Designing a nanobody against a diguanylate cyclase

The target is a diguanylate cyclase from Rhodospirillales, possibly just one domain of it: MANQFRSEPVYNIGHVNEYALDRDSHPSGHHPHSPYPQNEPPHVPHSVADVASILGLPDAAITPAVLKAVTGLLSEADRLRWMESQNRRRQAYLEGLAERDPVVPALNRRGFIRELEALLSTGHGSGTLVLLHVAGIEHLRQIQGLAAGDGALRHVTAHLVGSLRTSDPVGLMGGSDFALLLSGTELTDARDKVRDVMERINQQPFYWQGDVHSFALFSGYHVLQPGENAESAIAAADRARRGLPG

The starting nanobody, numbered sequentially like the target, is: QVQLQESGGGLVQAGGSLRLSCTTSGLTSSIQLLSWFRQAPGEEREFVGAIMVAGGFTDYADSVKGRFTISRDNAKNTFYLQMNSLKTEDTAVYYCAAAKRLYIGGLEDVDYWGQGTQVTVSS

This is the structural model for those sequences.
Amino acid sequence: MANQFRSEPVYNIGHVNEYALDRDSHPSGHHPHSPYPQNEPPHVPHSVADVASILGLPDAAITPAVLKAVTGLLSEADRLRWMESQNRRRQAYLEGLAERDPVVPALNRRGFIRELEALLSTGHGSGTLVLLHVAGIEHLRQIQGLAAGDGALRHVTAHLVGSLRTSDPVGLMGGSDFALLLSGTELTDARDKVRDVMERINQQPFYWQGDVHSFALFSGYHVLQPGENAESAIAAADRARRGLPG
Amino acid sequence: QVQLQESGGGLVQAGGSLRLSCTTSGLTSSIQLLSWFRQAPGEEREFVGAIMVAGGFTDYADSVKGRFTISRDNAKNTFYLQMNSLKTEDTAVYYCAAAKRLYIGGLEDVDYWGQGTQVTVSS
Repeated sequence: MANQFRSEPVYNIGHVNEYALDRDSHPSGHHPHSPYPQNEPPHVPHSVADVASILGLPDAAITPAVLKAVTGLLSEADRLRWMESQNRRRQAYLEGLAERDPVVPALNRRGFIRELEALLSTGHGSGTLVLLHVAGIEHLRQIQGLAAGDGALRHVTAHLVGSLRTSDPVGLMGGSDFALLLSGTELTDARDKVRDVMERINQQPFYWQGDVHSFALFSGYHVLQPGENAESAIAAADRARRGLPG
Repeated sequence: QVQLQESGGGLVQAGGSLRLSCTTSGLTSSIQLLSWFRQAPGEEREFVGAIMVAGGFTDYADSVKGRFTISRDNAKNTFYLQMNSLKTEDTAVYYCAAAKRLYIGGLEDVDYWGQGTQVTVSS
């Protein structure tokens, strides 16, 4: 009889828990002081009186066979609730992996697009989208290896995150291209802020194994427009970055 | 005074190659970035690639990676754009540029521009 926890659906349907099949089991008692997800399944005692109360029967009608069957069902219900809790934790962990970059403390492309879509969907969302290309990281990766390139990405990310508001999403869009969403920020202010960050990065060299590395930075800007979608906004910022803001 | 002059533009068939030159004079030690830009009719000027003065590192726009190469000849005060596997979309006026900072976020961040040279790629 498999009671393995290998297949785990995800549900948000109120207060239920973990694994089973069901109808051909026999009864036991269970009472509703809420189950609680922990490192192991919740433990709920079952008595003849509890089973009798659940079934609406006198205690004397609760045979050992009935008690065993209901206890089995209640244990399996508890197990299912525990597994659903574990599945929700696993789902949240997997969603975090799906939307955050594995190397730097920033969103990945999917996570950044979701944040941008959220702002645009409010109907009154305003701000400036920034694409920032960091030149020199691929060369560093080729000469001194993957760890050096990752260190450079972390160095740049630390300056971006440290210079922006916590409410401003930062994403690594792939390679060495970053995206910034400066909500409620006009073009002139966005340019000034990003220029200050780029200047700071230029003045704070990246050190790796005793060597000093500098990077060239290229930014492009797009003021969010009413009714546009995230894909078109990113394309516009990317075109501006390739052609310079203007 | 820093001056930049492009040369080597012209007409070439798709799939062909062309090398642009940018002769520099008066470069100061404050120049950190030498770069190429291009501008197609009716479009904004766009980044093509750059070479960092210190270390000679290069990087390129995605649209030209693997096809275009930037190099320098310090003895001749010249840097080059070698363009291979040219496409009709590469038709543009090409500009060389110099900057005192290792960043460009707008045209105002380029300190010196060349005059431009036309490249036309025919189908």

All structures and binding outcomes here are computer predictions, not laboratory measurements.

Problem: In round 1, what does G105F do in the binder's CDR3?

Solution: It is predicted to weaken binding greatly. The glycine only grazes the target's M198, S219, Y221 and P245, and with phenylalanine the complex cannot be modelled reliably. There may be too little room for a ring. The starting design remains the running best.

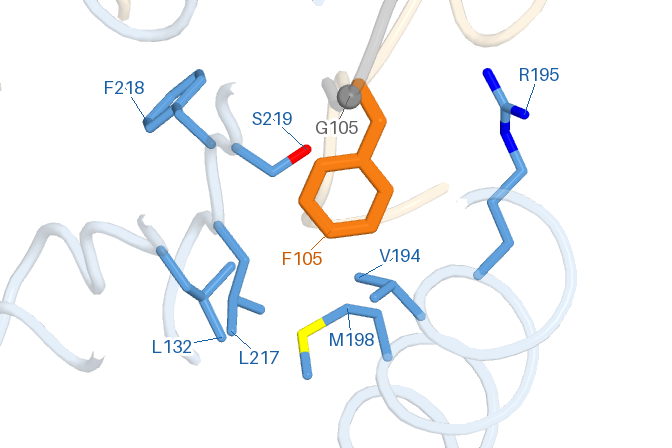
G105F near the target's R195, M198 and S219, with the old side chain gray, the new one orange and target residues blue. Dashes in these pictures mark polar contacts in a single prediction; the text counts only contacts that most of the models share.

Problem: Round 2 tries Y103L, also in CDR3. How does leucine compare with tyrosine?

Solution: Predicted binding is about the same. Both lie against the target's R195, M198 and L217. Leucine adds V194 but gives up the hydrogen bond to E199, and the binder's E108 loses its salt bridge to the target's R195. Hydrophobic packing may matter more here than the hydroxyl. The running best keeps Y103.

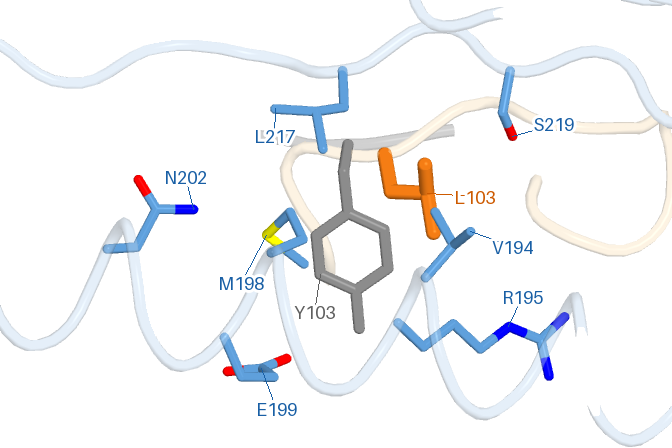
Y103L among the target's V194, R195, M198, E199 and L217.

Problem: What follows from L102V/I104V/G106S, all in CDR3, in round 3?

Solution: The combination is expected to hurt. Both valines keep their backbone pairing with the target's strand at L217 and S219, while S106, like the glycine, hardly meets the target. However, position 102 loses its backbone hydrogen bond to the target's N202, and the binder's R101 loses its salt bridge to E199. These losses may explain the result, but no single change can be blamed. None is kept.

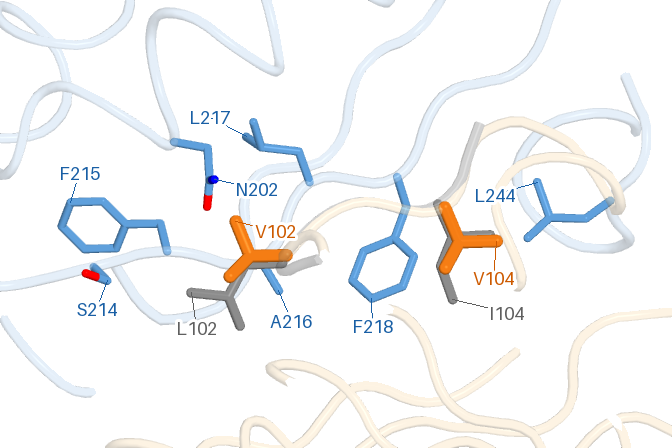
L102V and I104V beside the target's N202, L217 and F218.

Problem: Round 4 places a polar side chain in CDR3 with G105N. What happens?

Solution: Predicted binding weakens. Unlike the glycine, asparagine nestles against the target's M198 and Y221 and hydrogen-bonds to S219, Y221 and the backbone of R191. Yet the binder's I104 loses its backbone bond to the target's S219. Together with round 1, this suggests that a side chain here disturbs the loop's fit, even when it adds contacts. Glycine stays.

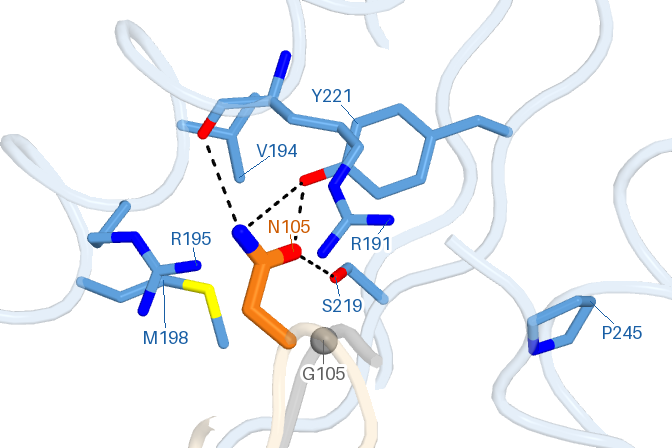
G105N with the target's R191, M198, S219 and Y221.

Problem: What is the effect of L33V, in CDR1, in round 5?

Solution: The change is predicted to diminish binding sharply. Leucine rests on the target's F218, whereas the valine variant has no dependable placement. The shorter side chain may fail to reach that hydrophobic surface, and L33 is retained.

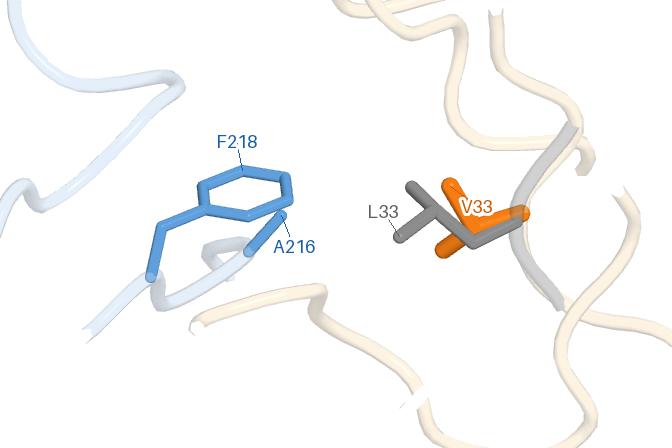
L33V laid onto the earlier pose, near the target's A216 and F218.

Problem: Round 6 reverses a CDR3 charge with D109R. How does the design fare?

Solution: This is expected to hurt badly. The aspartate forms a salt bridge with the target's R195, and the variant yields no trustworthy complex. Arginine would plausibly turn that attraction into repulsion, so D109 stays.

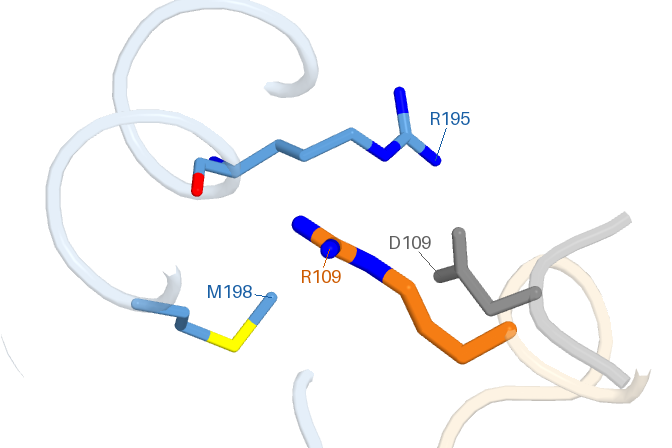
D109R laid onto the earlier pose, near the target's R195 and M198.

Problem: In round 7, does swapping one isomer for another with L102I matter?

Solution: It is predicted to strengthen binding. Isoleucine preserves the backbone bonds to the target's N202 and L217, but leans on N202 instead of A216. The binder's F57 also gains contact with the target's S214 and F215, and its E46 with G243, so the benefit may come from a small resettling of the interface. This design becomes the running best.

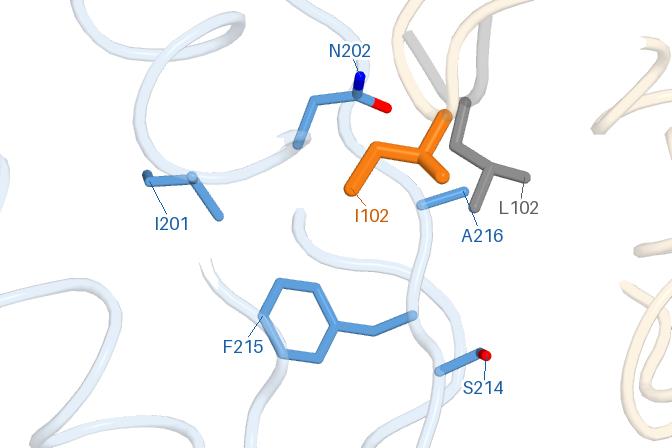
L102I next to the target's N202, F215 and A216.

Problem: Round 8 adds L107S, in CDR3, to that design. What results?

Solution: A large drop in binding is predicted. Neither leucine nor serine holds a steady target contact here, so local contacts do not explain it. The whole binder shifts: its F47 leaves the target's F218 and its F57 leaves G136, while its M52 moves onto A135 and A216. The change is set aside.

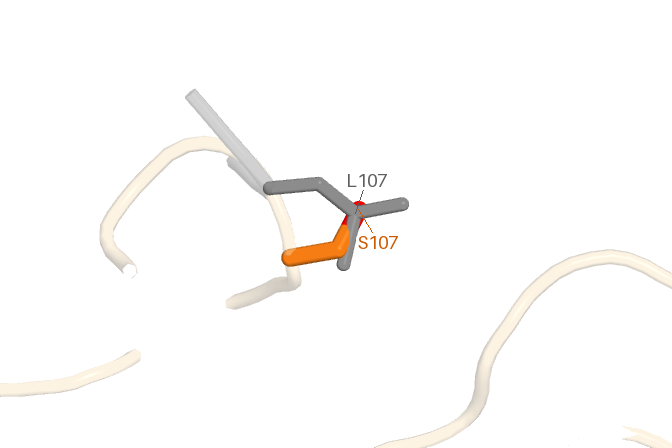
L107S with the old binder laid onto the new pose and no target residue close enough to draw.

Problem: What does L33V/D59S/D109Y, one change in each CDR, do in round 9?

Solution: It is predicted to weaken binding severely. In the running best, L33 touches the target's A216, D59 hydrogen-bonds to H133 and contacts A135, and D109 pairs with R195. The variant cannot be placed with confidence. L33V was already damaging alone, so this says little about the other changes. All are discarded.

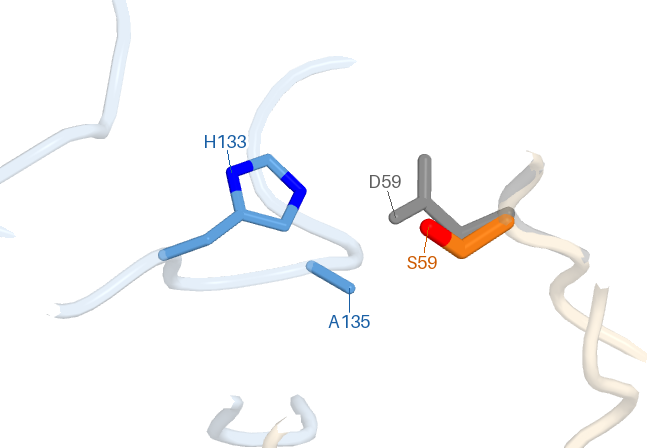
D59S laid onto the earlier pose, beside the target's H133 and A135.

Problem: Round 10 combines changes in CDR2 and CDR3 as A54R/F57S/E108D. What is the outcome?

Solution: Predicted binding diminishes greatly. F57 covers the target's A135, G136, H139, S214 and F215, while serine only brushes G136 and H139. A54 skims the target's S214, and R54 finds no lasting partner. D108 keeps the salt bridge to R195 and adds one to R191, but the binder's R101 and Y103 lose their bonds to the target's E199. Removing the ring is a plausible cause, though it is not isolated. The running best is unchanged.

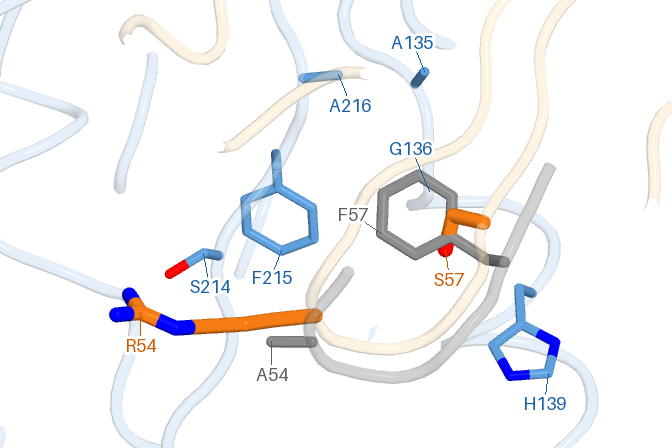
F57S and A54R with the target's G136, H139, S214 and F215.

Problem: How does M52I/I102N/L107S, also spanning CDR2 and CDR3, fare in round 11?

Solution: The set is predicted to boost binding. Position 52 moves from the target's S214 and F215 to A216. N102 keeps the backbone bonds to the target's N202 and L217 and touches A216, while S107 meets L244, which the leucine did not steadily do. The binder's framework also closes on L244, through W113 and a backbone bond from R45.

L107S alone was expected to hurt, so either its effect depends on its companions or they outweigh it. All three changes pass into the running best.

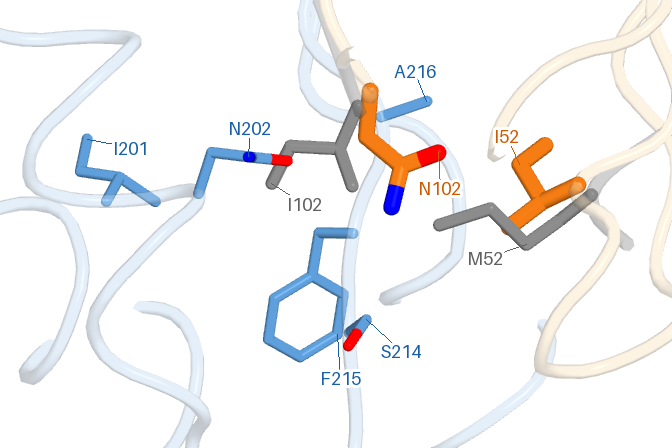
I102N and M52I near the target's N202, S214, F215 and A216.

Problem: In round 12, what comes of removing a CDR1 side chain with L33G?

Solution: Binding is predicted to weaken drastically. The leucine again sits on the target's F218, and glycine leaves the binder without a credible position. As with valine, a smaller residue probably leaves a hydrophobic gap. L33 remains.

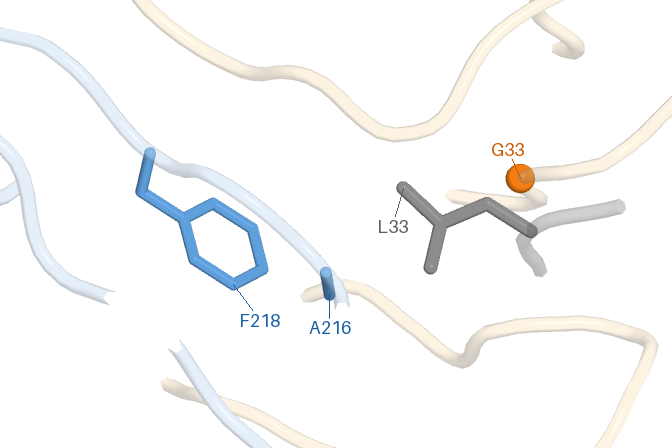
L33G facing the target's A216 and F218.

Problem: Round 13 alters CDR3 with R101Q/N102Y/I104W. What does that do?

Solution: It is expected to hurt a great deal. R101 forms a salt bridge with the target's E199, N102 and I104 pair with the strand at L217 and S219, and I104 lies on F218. No reliable complex emerges for the variant. The lost charge, crowding by the new rings, or both could be responsible. None is carried forward.

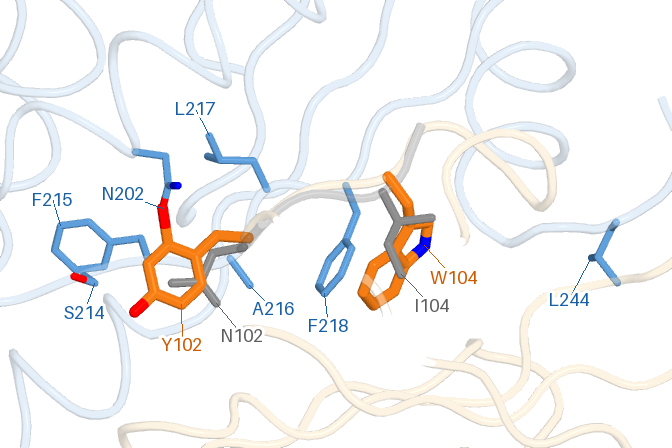
N102Y and I104W along the target's A216, L217 and F218.

Problem: What about E108W, in CDR3, in round 14?

Solution: The prediction is for much weaker binding. E108 only lightly touches the target's R195 in the running best, yet the tryptophan variant finds no convincing fit. So faint a contact hardly explains this, although added bulk or lost negative charge near R195 might. The glutamate is kept.

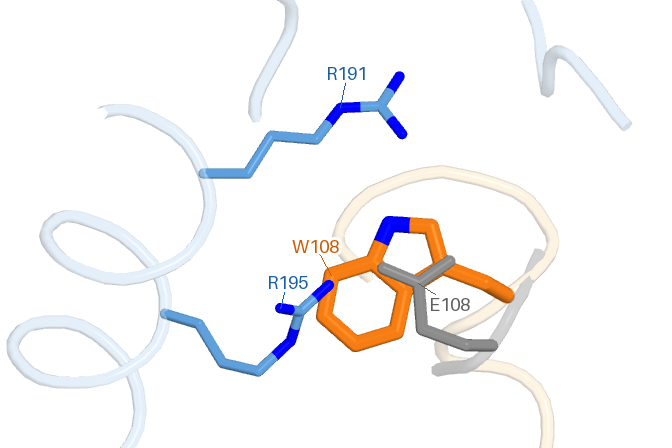
E108W laid onto the earlier pose, near the target's R191 and R195.

Problem: Round 15 adds a hydroxyl in CDR2 with F57Y. What is its effect?

Solution: The change is expected to help. Like phenylalanine, tyrosine lies against the target's G136 and H139. It gives up A135 but reaches L140 and H213, hydrogen-bonding to the latter. The binder's Q32 also gains a hydrogen bond to the target's N202. Keeping the ring while adding a polar tip seems to suit this histidine-lined patch, and Y57 joins the running best.

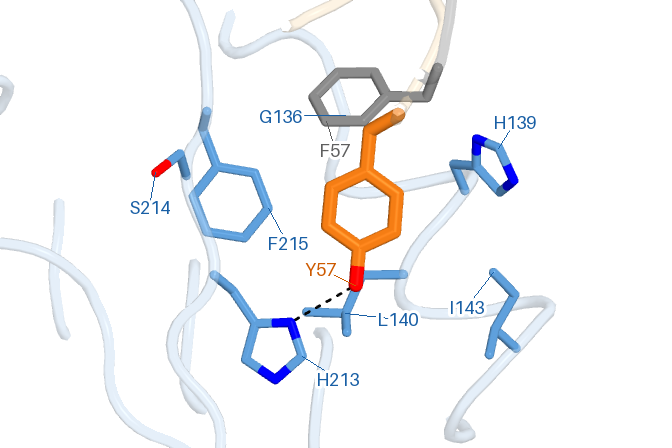
F57Y among the target's G136, H139, L140 and H213.

Problem: What does Y57F/Y103R/G105V, across CDR2 and CDR3, bring in round 16?

Solution: It is predicted to diminish binding markedly. Beforehand, Y57 hydrogen-bonds to the target's H213, Y103 to E199 and the backbone of G105 to R191. Afterwards the placement is too uncertain to read. Earlier designs docked with F57, so the likelier causes are a positive charge beside the target's R195 or a side chain at position 105. The running best stands.

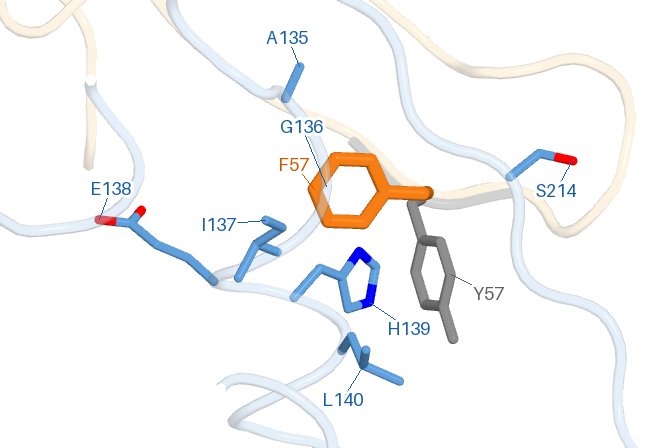
Y57F laid onto the earlier pose, beside the target's G136, H139 and L140.

Problem: In round 17, how does I104H in CDR3 compare?

Solution: Binding is predicted to weaken steeply. Isoleucine presses on the target's F218 while its backbone pairs with L217 and S219, and histidine gives no dependable model. A polar ring probably suits this hydrophobic spot poorly. I104 stays.

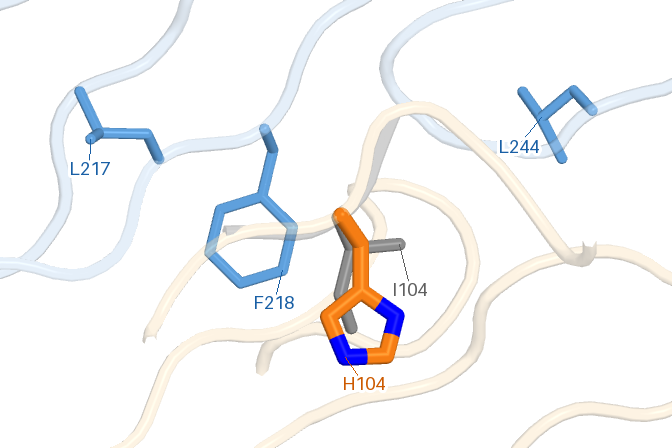
I104H next to the target's L217, F218 and L244.

The best design overall comes from round 15. It differs from the start by M52I/F57Y/L102N/L107S, has a confidently modelled interface and is predicted to bind far more strongly.

Its sequence is: QVQLQESGGGLVQAGGSLRLSCTTSGLTSSIQLLSWFRQAPGEEREFVGAIIVAGGYTDYADSVKGRFTISRDNAKNTFYLQMNSLKTEDTAVYYCAAAKRNYIGGSEDVDYWGQGTQVTVSS

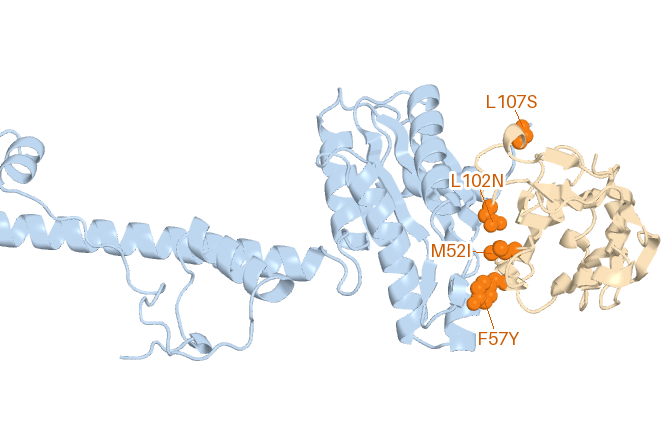
The final complex, with the target pale blue, the binder pale orange and side chains that differ from the start as orange spheres.

The predictions favor a binder whose CDR3 pairs its backbone, at positions 102 and 104, with the target's strand at L217 and S219. Position 102 accepts isoleucine or, alongside I52 and S107, asparagine. Position 103 takes tyrosine or leucine against the target's M198, and position 105 does best as glycine. Binder residues L33, F47 and I104 supply hydrophobic cover for the target's A216 and F218, while F37, R45, S107 and W113 gather around the target's L244.

At the edges, the predictions favor tyrosine at binder position 57, reaching the target's H139 and H213, and matched charges: acidic E108 and D109 toward the target's R195, and basic R101 toward its E199. They argue against shrinking the binder's L33, adding a side chain at 105, putting rings at 104 or 108, and placing a positive charge at 109. Serine at 107 is favored only together with the changes at 52 and 102.